The target was an SHSP domain-containing protein from Pseudomonadota.

Target sequence: MRYRDPRAWMLAEAVEMLYSADQLQRQFFQIGHVDNAPCWEPPVDMYENEHELGLLIALPGVAPERFQVSLEAQAIVVRGERTFGASLGKGAILRLEIPYGRFERRIGLPDVGYEIADMQFENGCLRLHLEQRI

Starting nanobody, numbered sequentially along the chain: QVQLQESGGGLVQAGGSLRLSCAVSGSIFEILRMDWYRQAPGKQRELVASLTRSGRTNYADSVKGRFTITRDNAKNTVYLQMNSLKPEDTAVYYCHALLMRGGIVSGDNQYWGQGTQVTVSS

The two are predicted to dock like this:
């Protein structure tokens, strides 16, 4: 099931962060269940060319040792965690828009039989190249 | 433990040729990408050639048409054939690999060799 509205997801993530800090209102936003910790979904671009797929996945501020990629029969799964960096201790959060914490995105592929052919991680972006076996 | 071992460096005359080798050894793995980098004294390390699992290659503009990267999968070894060498090719050349294990690619699954010196005399 794909996410309907990326802006709604970002808003839900922001509310979850405020909830962690301030015990905020629950009646206005759909936040993940208490027994299922919030899990943000990285944005993804996908391009197709005959038997090839390119994926570009935004992992802003994610250290290389904090993510991994796996291939299912018809999906790519990206999992990991973005840790919150050092902060001002007792300072107030004035703006918090880049998601942090655990993330997972299952990215459906248009067909079966793809394999990971290359991976590059640069500038907070994960670039995957997939090729379909014949 | 994964280890990359370069060999084949040395001194060569301008216009000459040299072939570098990088053997990959260690635990069970699949090689996703192999690269050659180089670093001249006082300069930043730069990508020279890259070879993906599917066979795609990429070369720095300064070496296109002169250098060729190839791989022997049976030996888990990558080669850099360097032809028409110039004094500006003088540098320490490093082998670099990106690995996959059990169908999983971690973002920190990169490995570097110790480097091998290539010196091109005029």
């Amino acid at each position: 099931m794909r996410y309907r509205d990326p802006r709604a997801w970002m808003l839900a993530e922001a509310v979850e962060m405020l909830y962690s800090a301030d015990q905020l209102q629950r009646q206005f936003f759909q936040i993940g269940h208490v027994d299922n910790a919030p899990c943000w979904e990285p944005p993804v671009d996908m391009y197709e060319n005959e038997h090839e797929l390119g994926l570009l996945i935004a992992l802003p501020g994610v250290a290389p040792e904090r993510f991994q990629v796996s291939l299912e029969a018809q999906a790519i799964v990206v999992r990991g965690e973005r840790t919150f960096g050092a902060s001002l201790g007792k300072g107030a959060i004035l703006r918090l828009e880049i998601p942090y914490g655990r993330f997972e995105r299952r990215i459906g592929l248009p067909d079966v039989g793809y394999e990971i052919a290359d991976m590059q991680f640069e500038n907070g972006c994960l670039r995957l190249h997939l090729e379909q076996r014949i | 433990q994964v280890q990359l071992q370069e060999s084949g460096g040395g001194l060569v005359q301008a216009g000459g040729s040299l072939r570098l080798s990088c053997a990959v050894s260690g635990s069970i793995f699949e090689i996703l990408r192999m690269d050659w980098y180089r670093q001249a004294p006082g300069k930043q390390r730069e990508l020279v050639a890259s070879l993906t699992r599917s066979g795609r290659t990429n070369y720095a503009d300064s070496v296109k048409g002169r250098f060729t990267i190839t791989r022997d999968n049976a030996k888990n070894t990558v080669y850099l054939q360097m032809n028409s060498l110039k004094p500006e090719d003088t540098a320490v050349y490093y082998c670099h690999a990106l690995l996959m294990r059990g169908g999983i690619v971690s973002g920190d699954n990169q490995y570097w060799g110790q480097g091998t010196q290539v010196t091109v005399s005029s």

All structures and changes in binding were computational predictions, unconfirmed by measurement.

## Candidate 1

L32Y in CDR1 and D108M in CDR3 were predicted to impair binding severely. In the starting design, Leu32 packed on target Ile116, while Asp108 lay against target Glu65 and made a backbone hydrogen bond with Pro64. The candidate had no reliable pose, so neither substitution could be singled out.

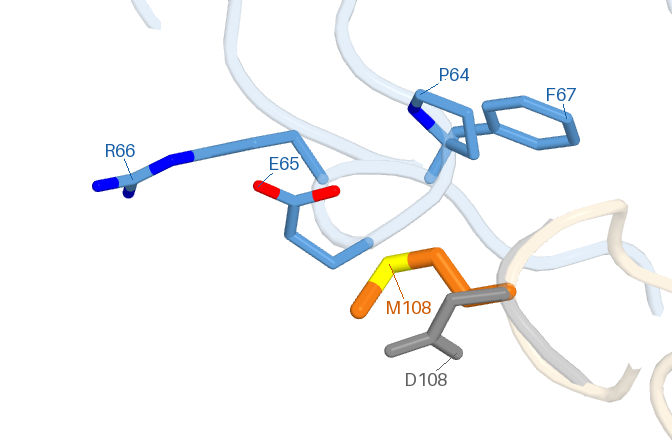
D108M overlaid on the earlier pose near Pro64 and Glu65, with the old side chain gray, the new one orange and target residues blue. Each close-up shows one of several predicted models, with close polar atoms joined by dashes; the discussion ignores those that don't recur across predictions.

## Candidate 2

With R53F in CDR2 and I104Y in CDR3, computed binding fell sharply. Arg53 had only grazed target Glu115, Ile116 and Ala117, and Ile104 had packed on target Gln68. The rigid aromatic rings may have fitted poorly, but no dependable pose emerged to show this.

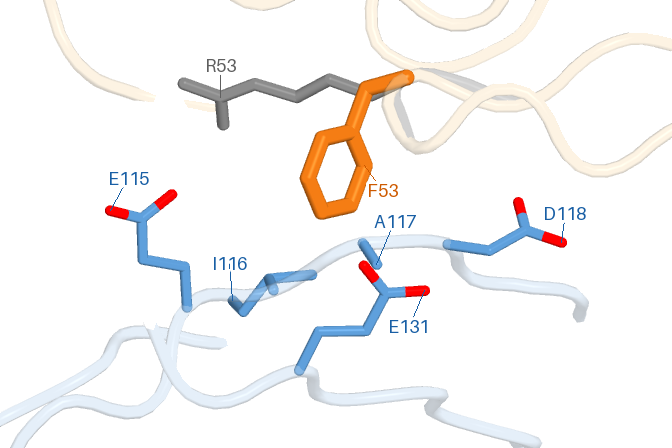
R53F overlaid on the earlier pose, beside target residues Glu115 to Asp118 and Glu131.

## Candidate 3

R53P with V105P was far inferior by the score, and its placement was uncertain. Val105 in CDR3 had packed on target Met119 and hydrogen-bonded backbone to backbone with Val69, in a target strand. Proline lacks an amide hydrogen and could have disrupted that pairing, although Pro53 might also have distorted CDR2.

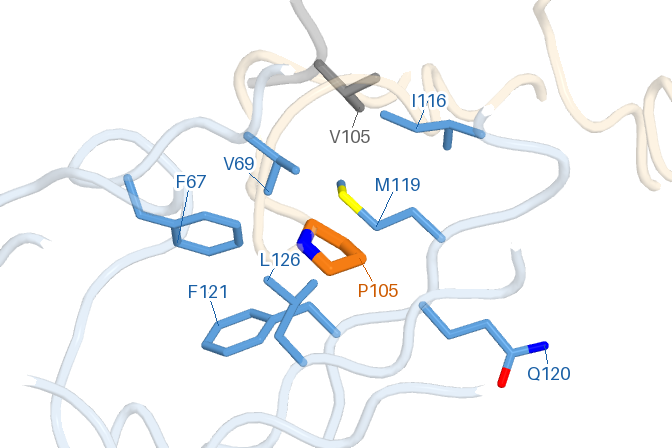
V105P overlaid on the earlier pose, near target Phe67, Val69 and Met119.

## Candidate 4

M34V in CDR1 and R101F in CDR3 were predicted to improve binding. Neither position touched the target consistently, before or after, though the binder's Leu98 gained packing on target Asp118. The benefit may have come indirectly through loop shape, and the contacts did not show which substitution supplied it. Both were carried into the running best.

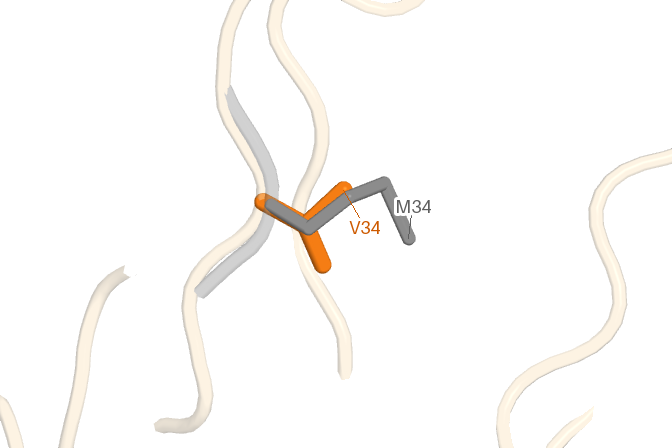
M34V with the old binder overlaid on the new pose, and no target residue close enough to draw.

## Candidate 5

The substitutions R53S and S106R strengthened the modelled interaction. In the running best, Arg53 had packed on target Glu115, whereas Ser53 hydrogen-bonded to it, suggesting that a small hydroxyl suited this spot. Arg106 in CDR3, like the serine before it, only brushed target Phe67, Gln68 and Met119, now also reaching Pro64 and Glu65.

The binder's Arg33 gained packing on target Ala117, while Asp108 lost its backbone bond to target Pro64. The two substitutions could not be credited separately, and both were kept.

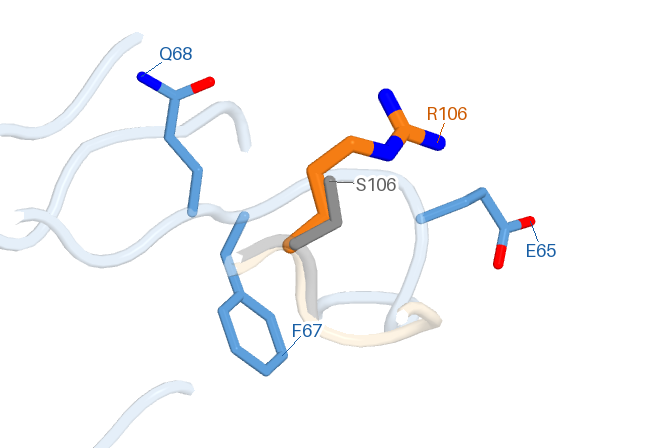
S106R beside target Glu65, Phe67 and Gln68.

## Candidate 6

R33I in CDR1 with S54R in CDR2 was predicted to be highly damaging. Ile33 still packed on target Ala117 and Asp118 but could not form arginine's salt bridge with Asp118. Arg54 gave up serine's hydrogen bond to target Glu131 for a salt bridge with Glu115, a hydrogen bond to the Gly113 backbone and packing on Glu115 and Arg133.

The binder's Thr52 also lost its hold on target Glu131, and Leu98 came off target Asp118, although Asp108 regained its backbone bond. The new contacts apparently could not make up for those lost around Glu131 and Asp118.

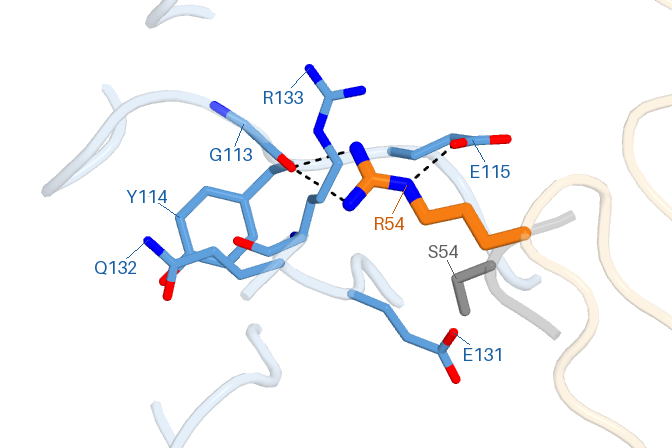
S54R among target Gly113, Glu115, Glu131 and Arg133.

## Candidate 7

Computed binding dropped steeply with S54Y and L98T, and no trustworthy pose was found. Ser54 had hydrogen-bonded to target Glu131, and Leu98 in CDR3 had packed on target Asp118 and Met119. Tyrosine may have been too long to reproduce the bond, or threonine too short to maintain the packing.

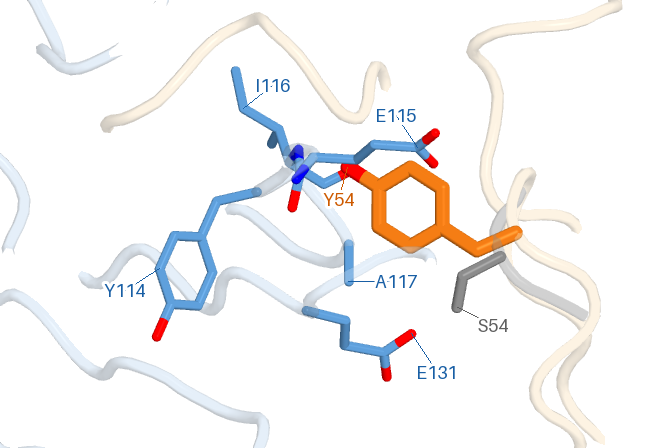
S54Y overlaid on the earlier pose, near target Glu115, Ala117 and Glu131.

## Candidate 8

S54D with G107N made the modelled interaction much weaker and left the pose unresolved. Aspartate put a negative charge where Ser54 had bonded to the acidic target Glu131. Gly107 in CDR3 had made backbone hydrogen bonds with target Pro64 and Phe67, a close approach that may leave little room for a side chain. Either substitution could have been responsible.

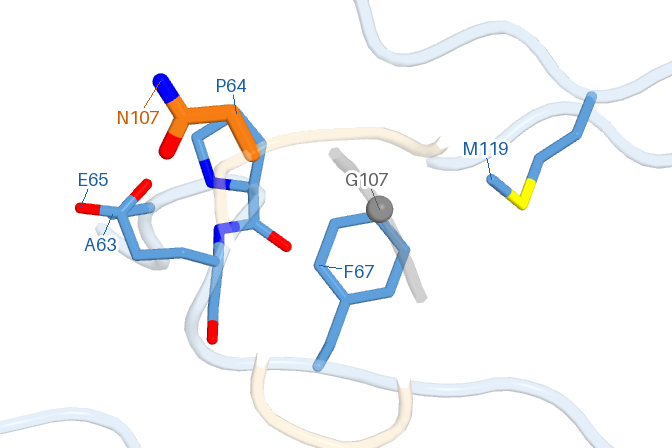
G107N overlaid on the earlier pose, near target Pro64, Glu65 and Phe67.

## Candidate 9

L98Y and I104Y, both in CDR3, were predicted to impair binding greatly. Tyr104 kept isoleucine's packing on target Gln68 and added Ser70, but Tyr98 only skimmed target Met119, where leucine had packed on both it and Asp118. Elsewhere, binder Arg33 and Thr52 lost packing on target Ala117 and Glu131 respectively, and binder Gln110 lost its hydrogen bond to the target Met119 backbone. The rings may have shifted the binder from its seat.

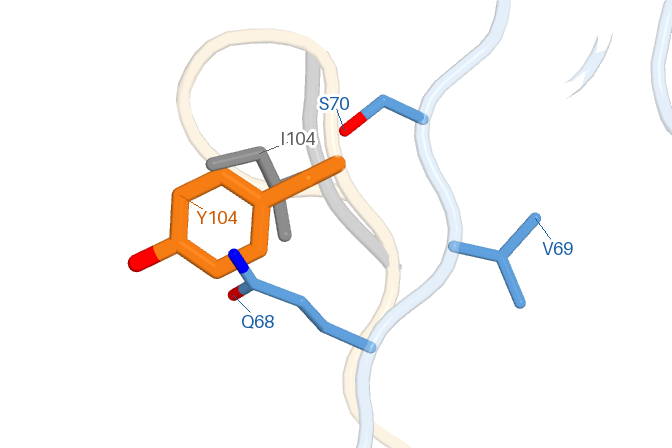
I104Y beside target Gln68, Val69 and Ser70.

## Candidate 10

R33E with R56Q scored as far inferior to the running best and gave no credible pose. Arg33 had formed a salt bridge with target Asp118, and Arg56 in CDR2 had bridged target Glu52 and Glu131. Reversing one positive charge and removing the other probably left the binder poorly matched to this acidic surface.

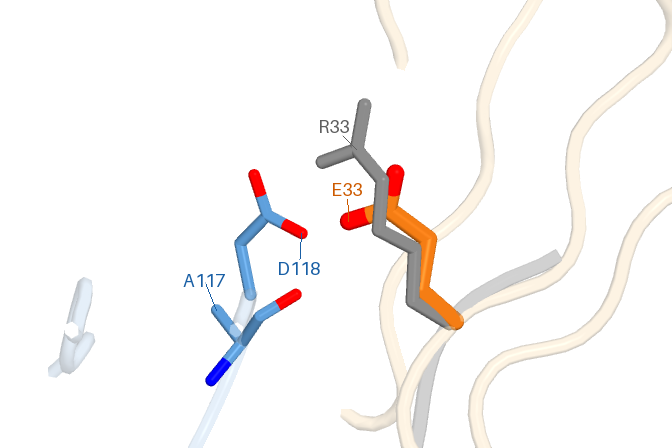
R33E overlaid on the earlier pose, next to target Ala117 and Asp118.

## Candidate 11

The single substitution Q110N in CDR3 was predicted to be advantageous. Gln110 had hydrogen-bonded to the backbone of target Met119, while the shorter asparagine made no lasting contact. The backbone bond to target Pro64 returned at binder Asp108 and disappeared at Gly107, and binder Arg33 stopped packing on target Ala117 and Asp118. CDR3 may have settled more comfortably, but the contacts offered no clear explanation. This candidate became the running best.

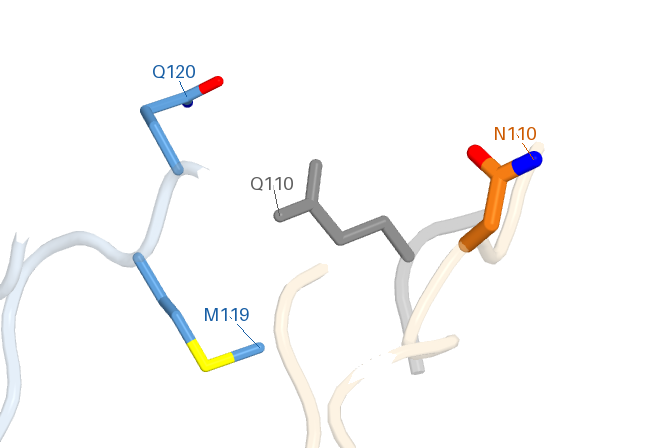
Q110N near target Met119 and Gln120.

## Candidate 12

D108Y alone sent computed binding far down. Asp108 had packed on target Pro64 and Glu65 and made the backbone bond to Pro64, whereas Tyr108 kept only the Glu65 packing. The ring probably displaced this part of CDR3, though the missing bond could hardly explain everything, since candidate 5 had improved without it.

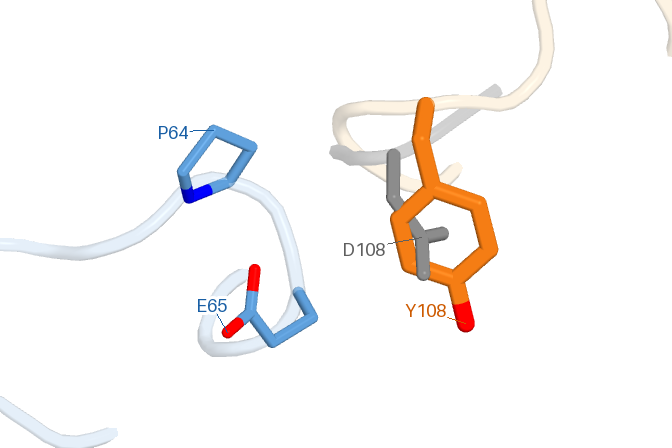
D108Y beside target Pro64 and Glu65.

## Candidate 13

R33H together with D108E weakened the modelled interaction. In the running best, Arg33's one steady contact was a hydrogen bond to the backbone of target Ala117, which histidine retained while adding packing on Asp118. Glu108 preserved aspartate's contacts but brought its negative charge close to target Glu65. That repulsion was a plausible cause, as was the loss of arginine's charge near an acidic patch.

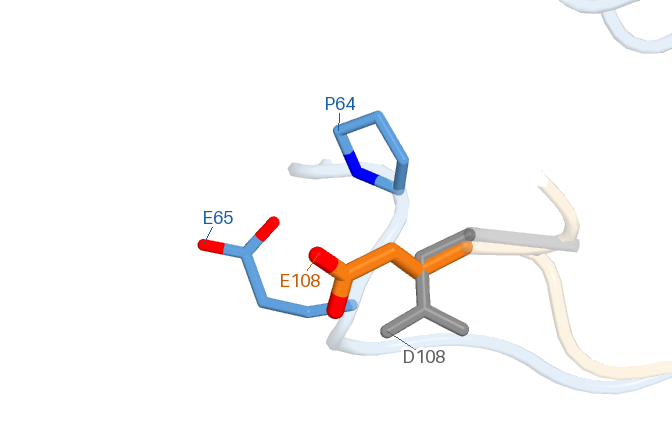
D108E next to target Pro64 and Glu65.

## Candidate 14

L32F on its own was predicted to impair binding. Phenylalanine extended leucine's packing on target Ile116 to Ala117 and Asp118, and binder Arg33 regained packing on Asp118. However, the backbone of binder Ser53 lost its hydrogen bond to target Arg133. The larger side chain may have gained its contacts at the expense of the fit of CDR2.

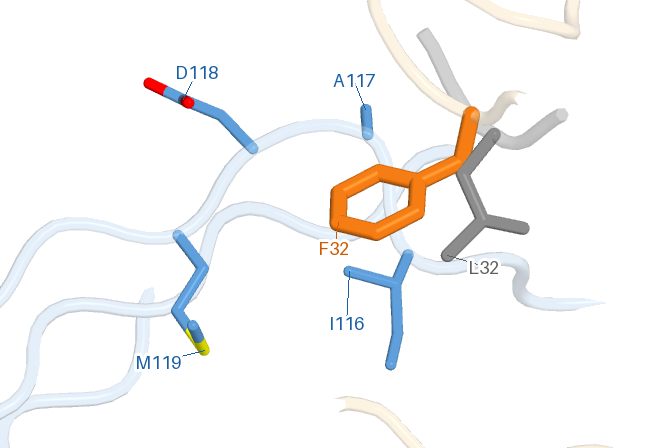
L32F against target Ile116, Ala117, Asp118 and Met119.

## Candidate 15

With R33Y and V105S, computed binding went down heavily and no pose could be trusted. Arg33 had bonded to the target Ala117 backbone, and Val105 had paired with target Val69 while packing on Met119. Serine can make the same backbone bond but offers less nonpolar surface and favors strands less. That, or tyrosine's ring at position 33, may have cost the fit.

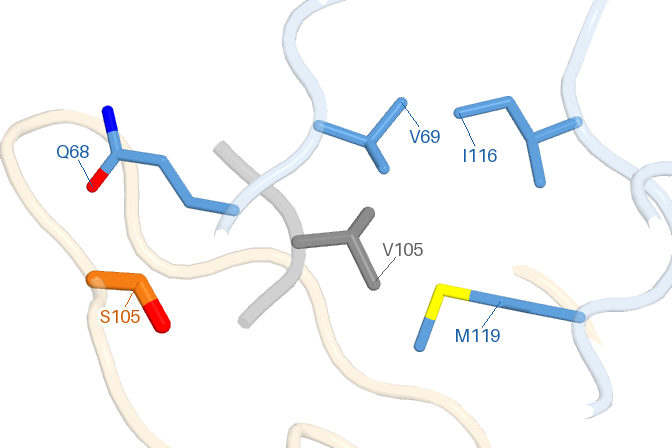
V105S overlaid on the earlier pose, near target Gln68, Val69 and Met119.

## The final design and what the predictions favored

Candidate 11 was the best overall, carrying M34V, R53S, R101F, S106R and Q110N. It had a confidently modelled interface and was predicted to bind far better than the starting nanobody.

Final sequence: QVQLQESGGGLVQAGGSLRLSCAVSGSIFEILRVDWYRQAPGKQRELVASLTSSGRTNYADSVKGRFTITRDNAKNTVYLQMNSLKPEDTAVYYCHALLMFGGIVRGDNNYWGQGTQVTVSS

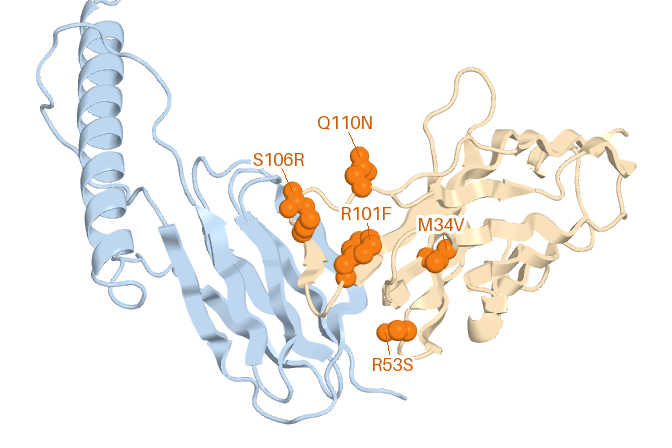
The final complex, with the target pale blue, the binder pale orange and side chains that differ from the start as orange spheres.

At the target's acidic patch, the predictions favored small hydroxyl side chains and an arginine in CDR2. Binder Thr52 and Ser54 hydrogen-bonded to target Glu131, Ser53 bonded to target Glu115, and Arg56 formed salt bridges with target Glu52 and Glu131. Along the target strand from Ile116 to Met119, they favored medium aliphatic side chains at binder Leu32, Leu98 and Val105, with Arg33 bonding to the target Ala117 backbone.

CDR3 held the target stretch from Pro64 to Val69 largely through the backbones of Val105, Gly107 and Asp108, with binder Ile104 resting on target Gln68. The predictions favored keeping this segment compact, with the short aspartate at 108.

They disfavored aromatic rings at contact positions, most clearly 32 and 108, which were tested singly. Paired substitutions also argued, less decisively, against proline at 53 or 105, replacing Arg33, and bringing negative charge near the target's acidic residues. More contacts did not assure better computed binding, and four of the five retained substitutions lay at positions that ended up touching the target lightly or not at all.